The target is a fungal cytochrome b5 heme-binding domain-containing protein, possibly just one domain of it.

Target sequence: MEDRLLRQWNDWFPASAVDLSPSDLALYSGEDQTRPIYLGIDGEVFDVTSSKRMYGPGGAYHCFAGRDAARAFVTGCFETHLTHDLRGLSPTDLEGLAAWKTFFRTHQKYRRVGRVKNPTIHADIPIPKPCKPVVPVDVADTQKPLPVIQTQ

Starting minibinder sequence: MSEQALKQFLLMLELPMRMVDKLLEELKKSGGKNSEEIERKISDTIESMLDMKENFLRYFFKNR

A model of the two together, with the target as the first chain:
């Protein structure tokens, strides 16, 4: 009964029809050619099979396939931020993440599959470290004065 | 949208750029073997970058 009702609801309201575990999501990395390719971004899961060249095995974005790597979308740390952990990101960073979610929701060829049940990040787990230099707001003031030629 | 959203979008281009750099190094080391396959992979990666740039930039300017 409940499975049949959920399937009917998903047919009419697909935006939140399926609730995947992270291990279930990992089955959709494209390594199994009989399955579509999914990615998650901040709890939402999208079917990106139409872009198999980019997200499938050997594609430039394969690191996102089969997982929720929302942090890497924001930070560009594609080796160390393949995680849903968003702790320590600024409100401005999260605005960019919201733009990414809207991009996937409105893409003409991607379908929203549902959600992924991301595990709670325990406080004992360290916040992922930046992988790129942080650019200070006032770089010229902190490293070299702008009129260096005049003072030499 | 904000300057930060554009910056995040540009960061995503690093992955195909890294792939092209890696493939160019492989092409240089191959001494001609499999050069056609490596060149095809480079072309595919560049085409993906162009498609991605068009899609993301169109989205970025239409997201209001």
């Amino acid at each position: 009964m409940e499975d049949r009702l959920l399937r009917q609801w998903n047919d009419w309201f697909p935006a939140s029809a399926v609730d995947l575990s992270p291990s279930d999501l990992a089955l959709y990395s494209g390594e199994d050619q009989t399955r579509p390719i999914y990615l998650g971004i901040d709890g939402e899961v999208f079917d990106v099979t139409s872009s198999k060249r980019m997200y499938g095995p050997g594609g430039a974005y394969h690191c996102f396939a089969g997982r929720d790597a929302a942090r890497a979308f924001v930070t560009g740390c594609f080796e160390t931020h393949l995680t849903h952990d968003l702790r320590g990101l600024s409100p401005t960073d999260l605005e960019g993440l919201a733009a990414w979610k809207t991009f996937f929701r409105t893409h003409q060829k991607y379908r929203r599959v549902g959600r992924v049940k991301n595990p709670t990040i325990h406080a004992d787990i360290p916040i992922p470290k930046p992988c790129k230099p942080v650019v200070p707001v006032d770089v010229a003031d902190t490293q070299k004065p702008l009129p260096v030629i005049q003072t030499q | 949208m904000s300057e930060q959203a554009l910056k995040q979008f540009l960061l995503m281009l690093e992955l195909p750029m890294r792939m092209v750099d890696k493939l160019l190094e492989e092409l240089k080391k191959s001494g001609g073997k499999n050069s056609e396959e490596i060149e095809r992979k480079i072309s595919d990666t560049i085409e993906s970058m162009l498609d991605m740039k068009e899609n993301f930039l169109r989205y970025f300017f239409k997201n209001r």

All structures and binding effects here are model predictions, and experiments might show something different.

## Variant 1: M19Y

M19Y, in the binder's first helix, is disfavored by the calculation. Met19 rests against the target's Ala60, whereas tyrosine only grazes Ala60 and Gly58, suggesting that a rigid ring fits this loop less well than a flexible chain. Elsewhere, the binder loses Glu47's salt bridge to target Arg53 and Tyr59's contact with target Phe103. The starting design remains the running best.

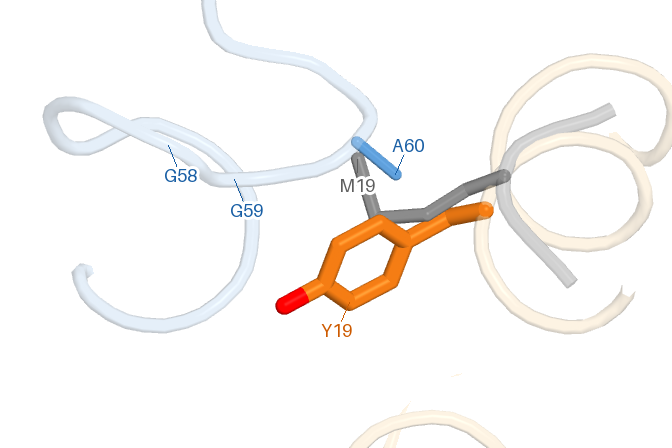
M19Y beside target Gly58, Gly59 and Ala60, with the old side chain in gray, the new one in orange and target residues in blue. Throughout, dashed lines are the polar contacts of just the one model drawn; the description keeps to bonds found in a majority of the models.

## Variant 2: F9Y

The calculation is indifferent to F9Y, so it is not kept. Phe9, in the first helix, lies against target Trp100, while tyrosine finds no steady partner. Other contacts may compensate: binder Glu14 reaches target Phe78, and binder Asn55 takes over from Phe56 against target Phe103.

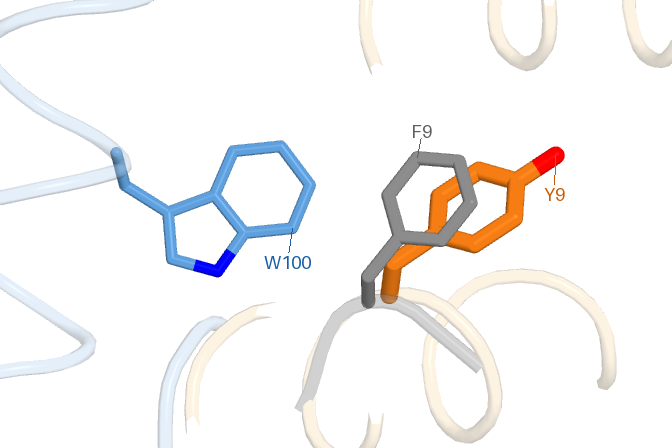
F9Y next to the target's Trp100.

## Variant 3: S48D

S48D, in the second helix, is strongly favored by the calculation. Aspartate keeps serine's contact with target Met54 and adds a salt bridge to Arg53, joining the binder's Asp44 and Glu47 around that positive charge. This pairing probably drives the gain, perhaps helped by new contacts from binder Glu14 to target Phe78 and from binder Asn55 to target Phe103 and His107. The variant becomes the running best.

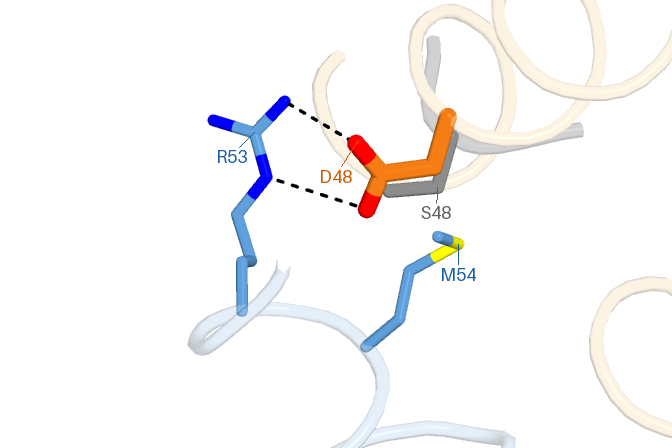
S48D with target Arg53 and Met54.

## Variant 4: E14D and L15F

Together, E14D and L15F are strongly disfavored. In the running best, these first-helix residues both touch target Phe78, with Glu14 also pairing with target Lys132 and Leu15 meeting target Tyr61. The variant cannot be placed reliably on the target, so its contacts are unknown. A shorter acid might fall short of the lysine, or a ring might crowd the leucine's site.

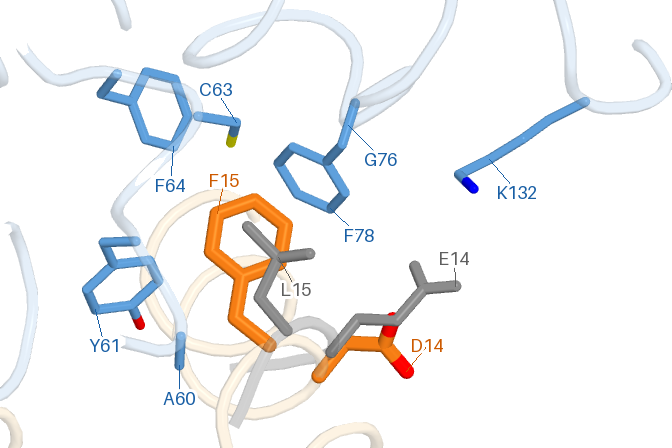
L15F and E14D overlaid on the earlier pose, near target Tyr61, Phe64, Phe78 and Lys132.

## Variant 5: A5S and F9Y

The calculation disfavors A5S combined with F9Y. In the first helix, Ala5 brushes target Gly96 and Ala99; serine brushes only Ala99, and Tyr9 has less contact with target Trp100 than Phe9 does. The binder's Gln4 and Gln8 also lose hydrogen bonds to target Asp93. Since F9Y alone is neutral in the starting design, serine or the combination may be responsible.

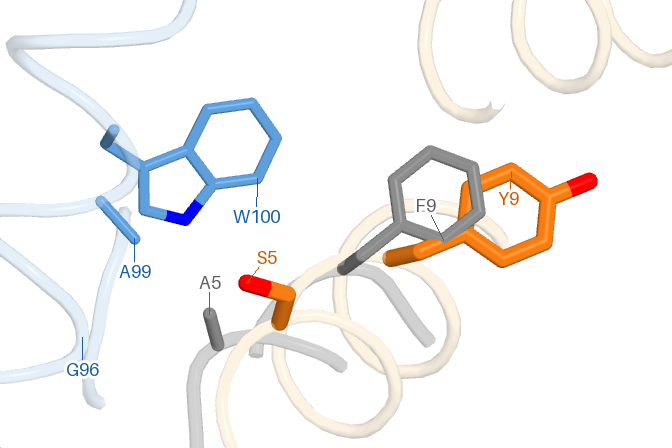
A5S and F9Y facing target Gly96, Ala99 and Trp100.

## Variant 6: M49Y and Y59F

M49Y and Y59F, both in the second helix, are favored as a pair and carried forward. Position 49 has no stable contact with the target before or after. At position 59, phenylalanine keeps tyrosine's contact with target Thr102 and adds Phe103, plausibly because a ring without a hydroxyl suits that nonpolar neighbor. Binder Leu15 gains target Phe64, while binder Glu14 and Asn55 lose target Phe78 and His107, respectively. Neither change can be credited alone.

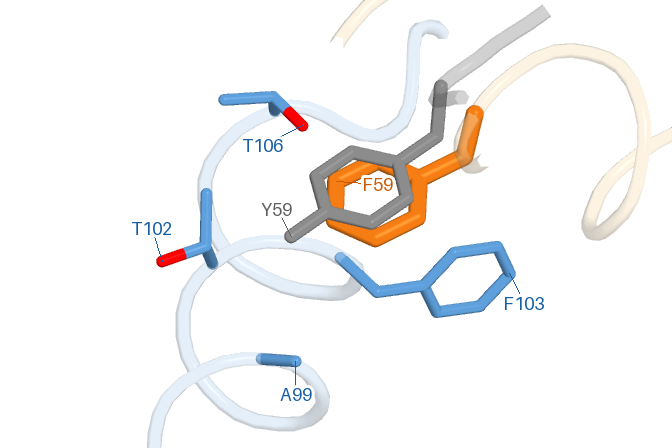
Y59F among target Ala99, Thr102, Phe103 and Thr106.

## Variant 7: R18P and E47D

The variant carrying R18P and E47D is strongly disfavored by the calculation. In the running best, Arg18 forms a salt bridge with target Glu79, and Glu47 forms one with target Arg53. No trustworthy binding arrangement emerges for the variant. Proline lacks the backbone hydrogen that a helix relies on and may distort the first helix, though the shorter acid in the second could also contribute.

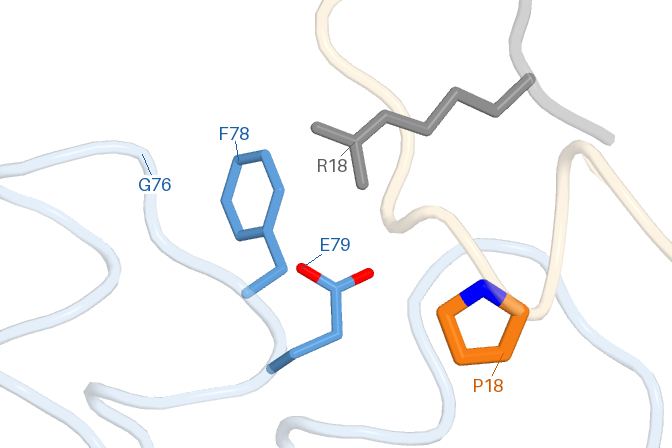
R18P superimposed on the earlier pose, with target Gly76, Phe78 and Glu79.

## Variant 8: L13F and M19F

The calculation strongly disfavors L13F with M19F, both in the first helix. Either residue at position 13 only skims target Tyr61. Phe19 keeps methionine's contact with target Ala60 and adds Gly58, but binder Pro16 loses Ala60, and binder Arg18 comes close to the like charge of target Lys132. As with M19Y, a ring may sit awkwardly by this loop, although Phe13 could share the blame.

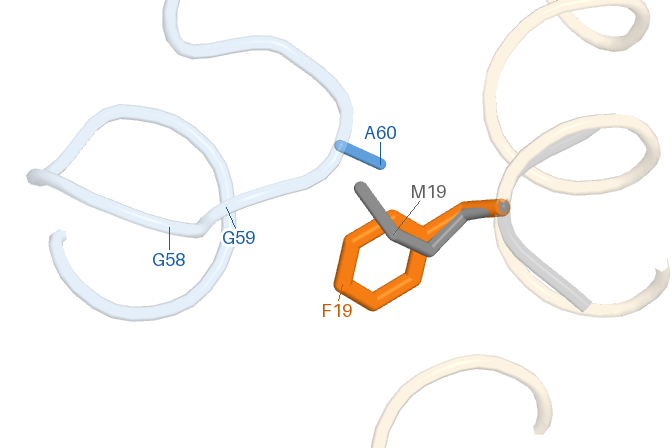
M19F by the target's Gly58, Gly59 and Ala60.

## Variant 9: A5Y and P16G

A5Y plus P16G is strongly disfavored. Tyr5 makes fuller contact than alanine, reaching target Ala99 and Trp100. However, Pro16 nestles against target Ala60 and Tyr61, which glycine hardly reaches. Binder Leu15 also loses target Phe64, and binder Phe56 loses target Phe103. Trading a rigid ring for flexible glycine may loosen the fit, but the tyrosine's own effect is unknown.

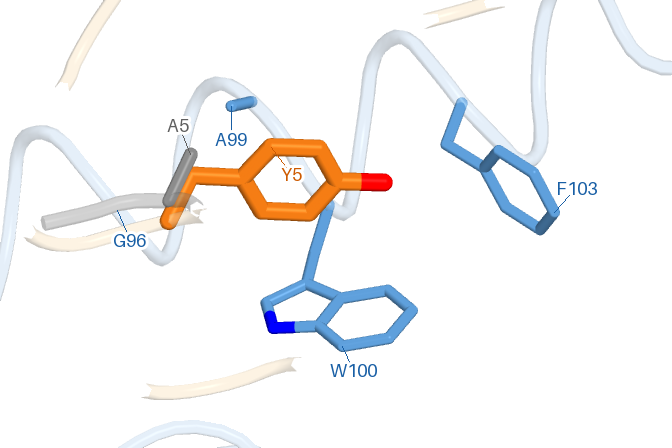
A5Y with target Gly96, Ala99, Trp100 and Phe103.

## Variant 10: D44Y

D44Y is neither favored nor disfavored, and Asp44 stays. Tyrosine still lies against target Arg53 but gives up aspartate's salt bridge. With the binder's Glu47 and Asp48 still pairing with that arginine, the charge at this second-helix position appears dispensable.

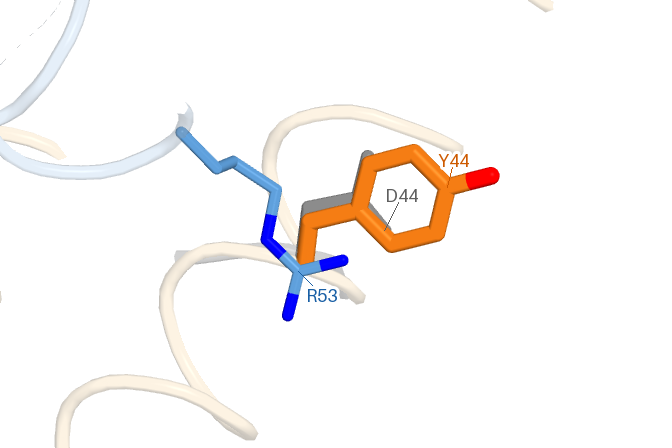
D44Y alongside target Arg53.

## Variant 11: M12P and E47Q

The combination of M12P and E47Q is disfavored by the calculation. Met12, in the first helix, reaches into an aromatic cluster formed by target Tyr61, Phe64, Phe73, Phe78 and Trp100. Proline keeps the backbone hydrogen bond to Tyr61 but no longer touches Phe64 or Phe73. Meanwhile, neutral Gln47 loses the salt bridge to target Arg53. An underfilled pocket, the missing charge or both could explain the result.

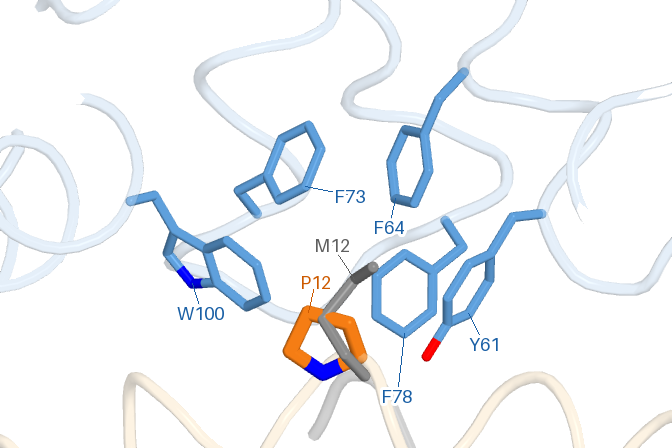
M12P amid target Tyr61, Phe64, Phe73, Phe78 and Trp100.

## Variant 12: F9Y and M12R

Pairing F9Y with M12R is strongly disfavored. Tyr9 loses phenylalanine's faint contact with target Trp100. Arg12 retains the backbone hydrogen bond to target Tyr61, but of methionine's aromatic packing only Trp100 remains. The binder shifts, and its Gln8 and Pro16 lose contacts too. Given that F9Y alone is neutral earlier, the likelier cause is a charge at a hydrophobic site.

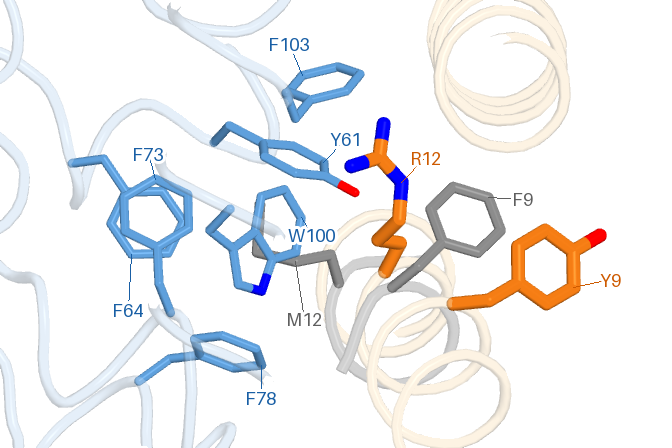
M12R and F9Y with target aromatics including Tyr61, Phe78 and Trp100.

## Variant 13: R18K and N55T

R18K with N55T comes out about level with the running best, and neither is kept. Lysine preserves the charge but loses arginine's salt bridge to target Glu79. In the second helix, Asn55 only grazes target Phe103 and His107, whereas threonine settles against Phe103, as does binder Phe9. The added packing may offset the lost bridge, or both may matter little.

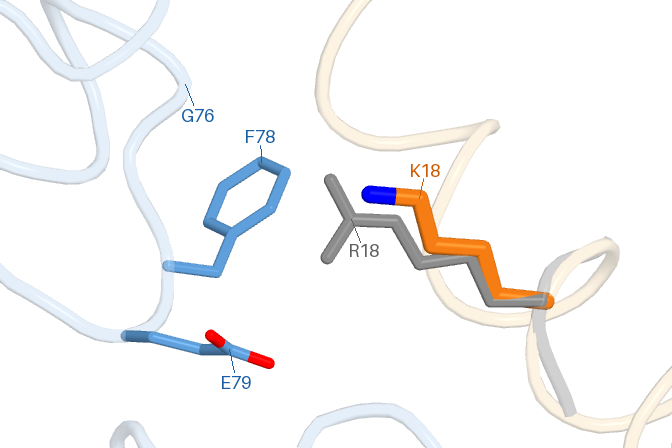
R18K near target Gly76, Phe78 and Glu79.

## Variant 14: Q8W

The calculation disfavors Q8W. From the first helix, Gln8 touches target Val74 and Gly96 and hydrogen-bonds to the backbone of Asp93. Tryptophan keeps the packing and extends it to target Thr92 and Glu95, but loses the hydrogen bond. A well-placed amide seems to be worth more here than a broad aromatic surface.

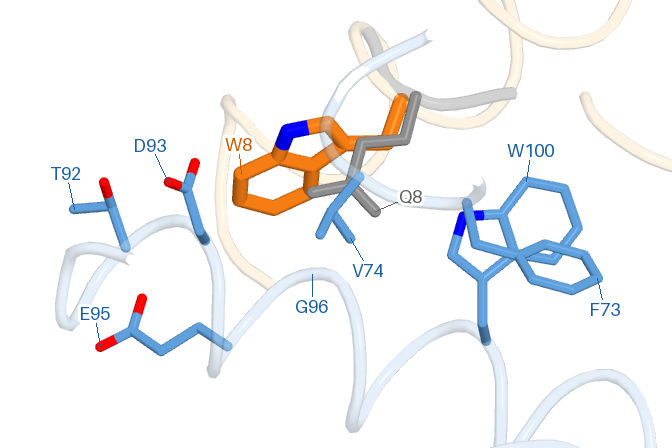
Q8W among target Val74, Thr92, Asp93, Glu95 and Gly96.

## Variant 15: E26Q and M52F

E26Q together with M52F is favored by the calculation, giving a new running best. Position 26, in the first helix, has no lasting target contact in either form. Met52, in the second, touches only target Tyr61, while phenylalanine spans Met54, Tyr61, Trp100 and Phe103. Binder Glu14 also regains target Phe78, and binder Phe59 adds target Ala99. Better filling of this largely aromatic patch is a plausible explanation, though E26Q may contribute.

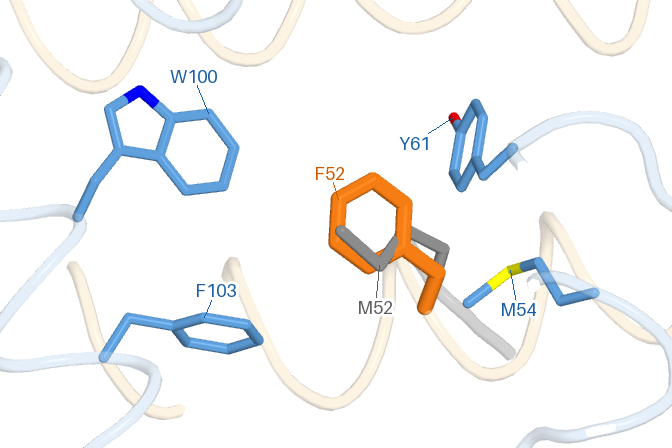
M52F with target Met54, Tyr61, Trp100 and Phe103.

## Variant 16: F59I

F59I makes little difference to the calculation, so Phe59 remains. Its ring covers target Ala99, Thr102 and Phe103, while the smaller isoleucine holds only Phe103. The binder's neighboring Phe60 takes up that same patch, which may compensate, even as binder Phe56 loses target Trp100.

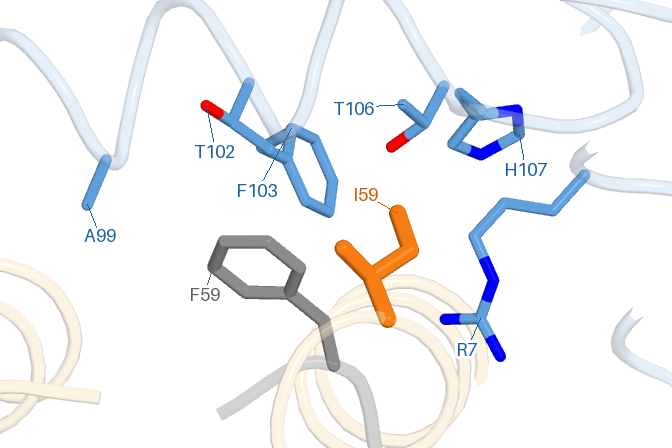
F59I near target residues including Ala99, Thr102 and Phe103.

## Variant 17: L11Q and R18K

The calculation shows no clear preference for or against L11Q with R18K, and the running best stands. Leu11, in the first helix, lies along target Thr75 and Gly76. Glutamine keeps Gly76 and hydrogen-bonds to the backbone of target Val74, which may explain why a polar residue is tolerated. Lys18 again lacks the salt bridge to target Glu79, suggesting that this bridge is not essential.

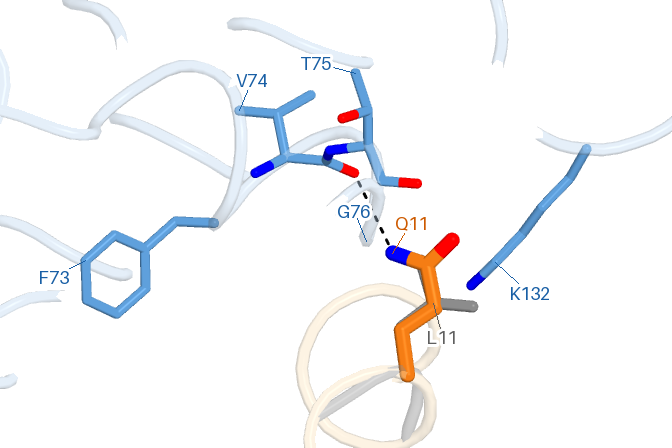
L11Q beside target Val74, Thr75 and Gly76.

## Variant 18: E14K and F59N

Combining E14K and F59N is disfavored by the calculation. Glu14 touches target Phe78 and pairs with Lys132; with the charge reversed, Lys14 instead touches target Thr75 and pairs with Asp93. Small, polar Asn59 loses phenylalanine's hold on target Ala99, Thr102 and Phe103. The whole binder sits differently, so the cost cannot be assigned to either change.

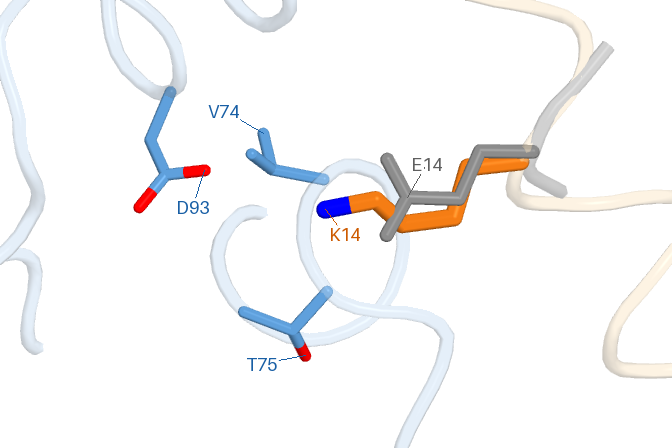
E14K with target Val74, Thr75 and Asp93, the old binder overlaid on the new pose.

## The final design

The overall best is variant 15, which carries E26Q, S48D, M49Y, M52F and Y59F. The calculation strongly favors it over the start, and its interface is predicted with confidence.

Final sequence: MSEQALKQFLLMLELPMRMVDKLLEQLKKSGGKNSEEIERKISDTIEDYLDFKENFLRFFFKNR

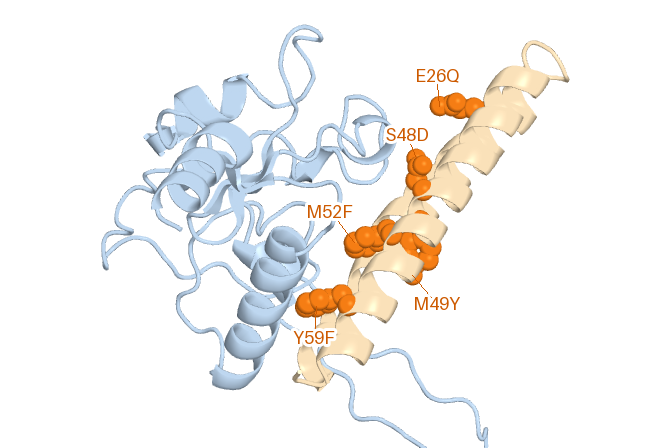
The final complex, with the target in pale blue, the binder in pale orange and side chains that differ from the start as orange spheres.

## What this target wants

The predictions favor a hydrophobic center with polar anchors around it. On the binder's first helix, that means flexible, nonpolar Met12 in the target's aromatic cluster, Leu15 beside it, and Pro16 and Met19 against the target's Ala60 loop. Binder Gln8 supplies an amide for the backbone of target Asp93, and binder Glu14 an acid for target Lys132.

On the second helix, the clearest preference is for an acid at position 48, facing target Arg53. The favored designs also place phenylalanines at binder positions 52 and 59, which join Phe56 around target Trp100 and Phe103, although each arrives with a companion change. Binder positions 9, 11, 18, 44, 55 and 59 tolerate some substitution.

The predictions argue against tryptophan at binder position 8 and tyrosine at 19. With less certainty, because the changes come in pairs, they also discourage charge or proline at 12, phenylalanine at 15 or 19, glycine at 16, proline at 18, charge reversal at 14 and a small polar residue at 59. Added bulk seems to pay when it fills a nonpolar site while leaving the surrounding hydrogen bonds and packing intact.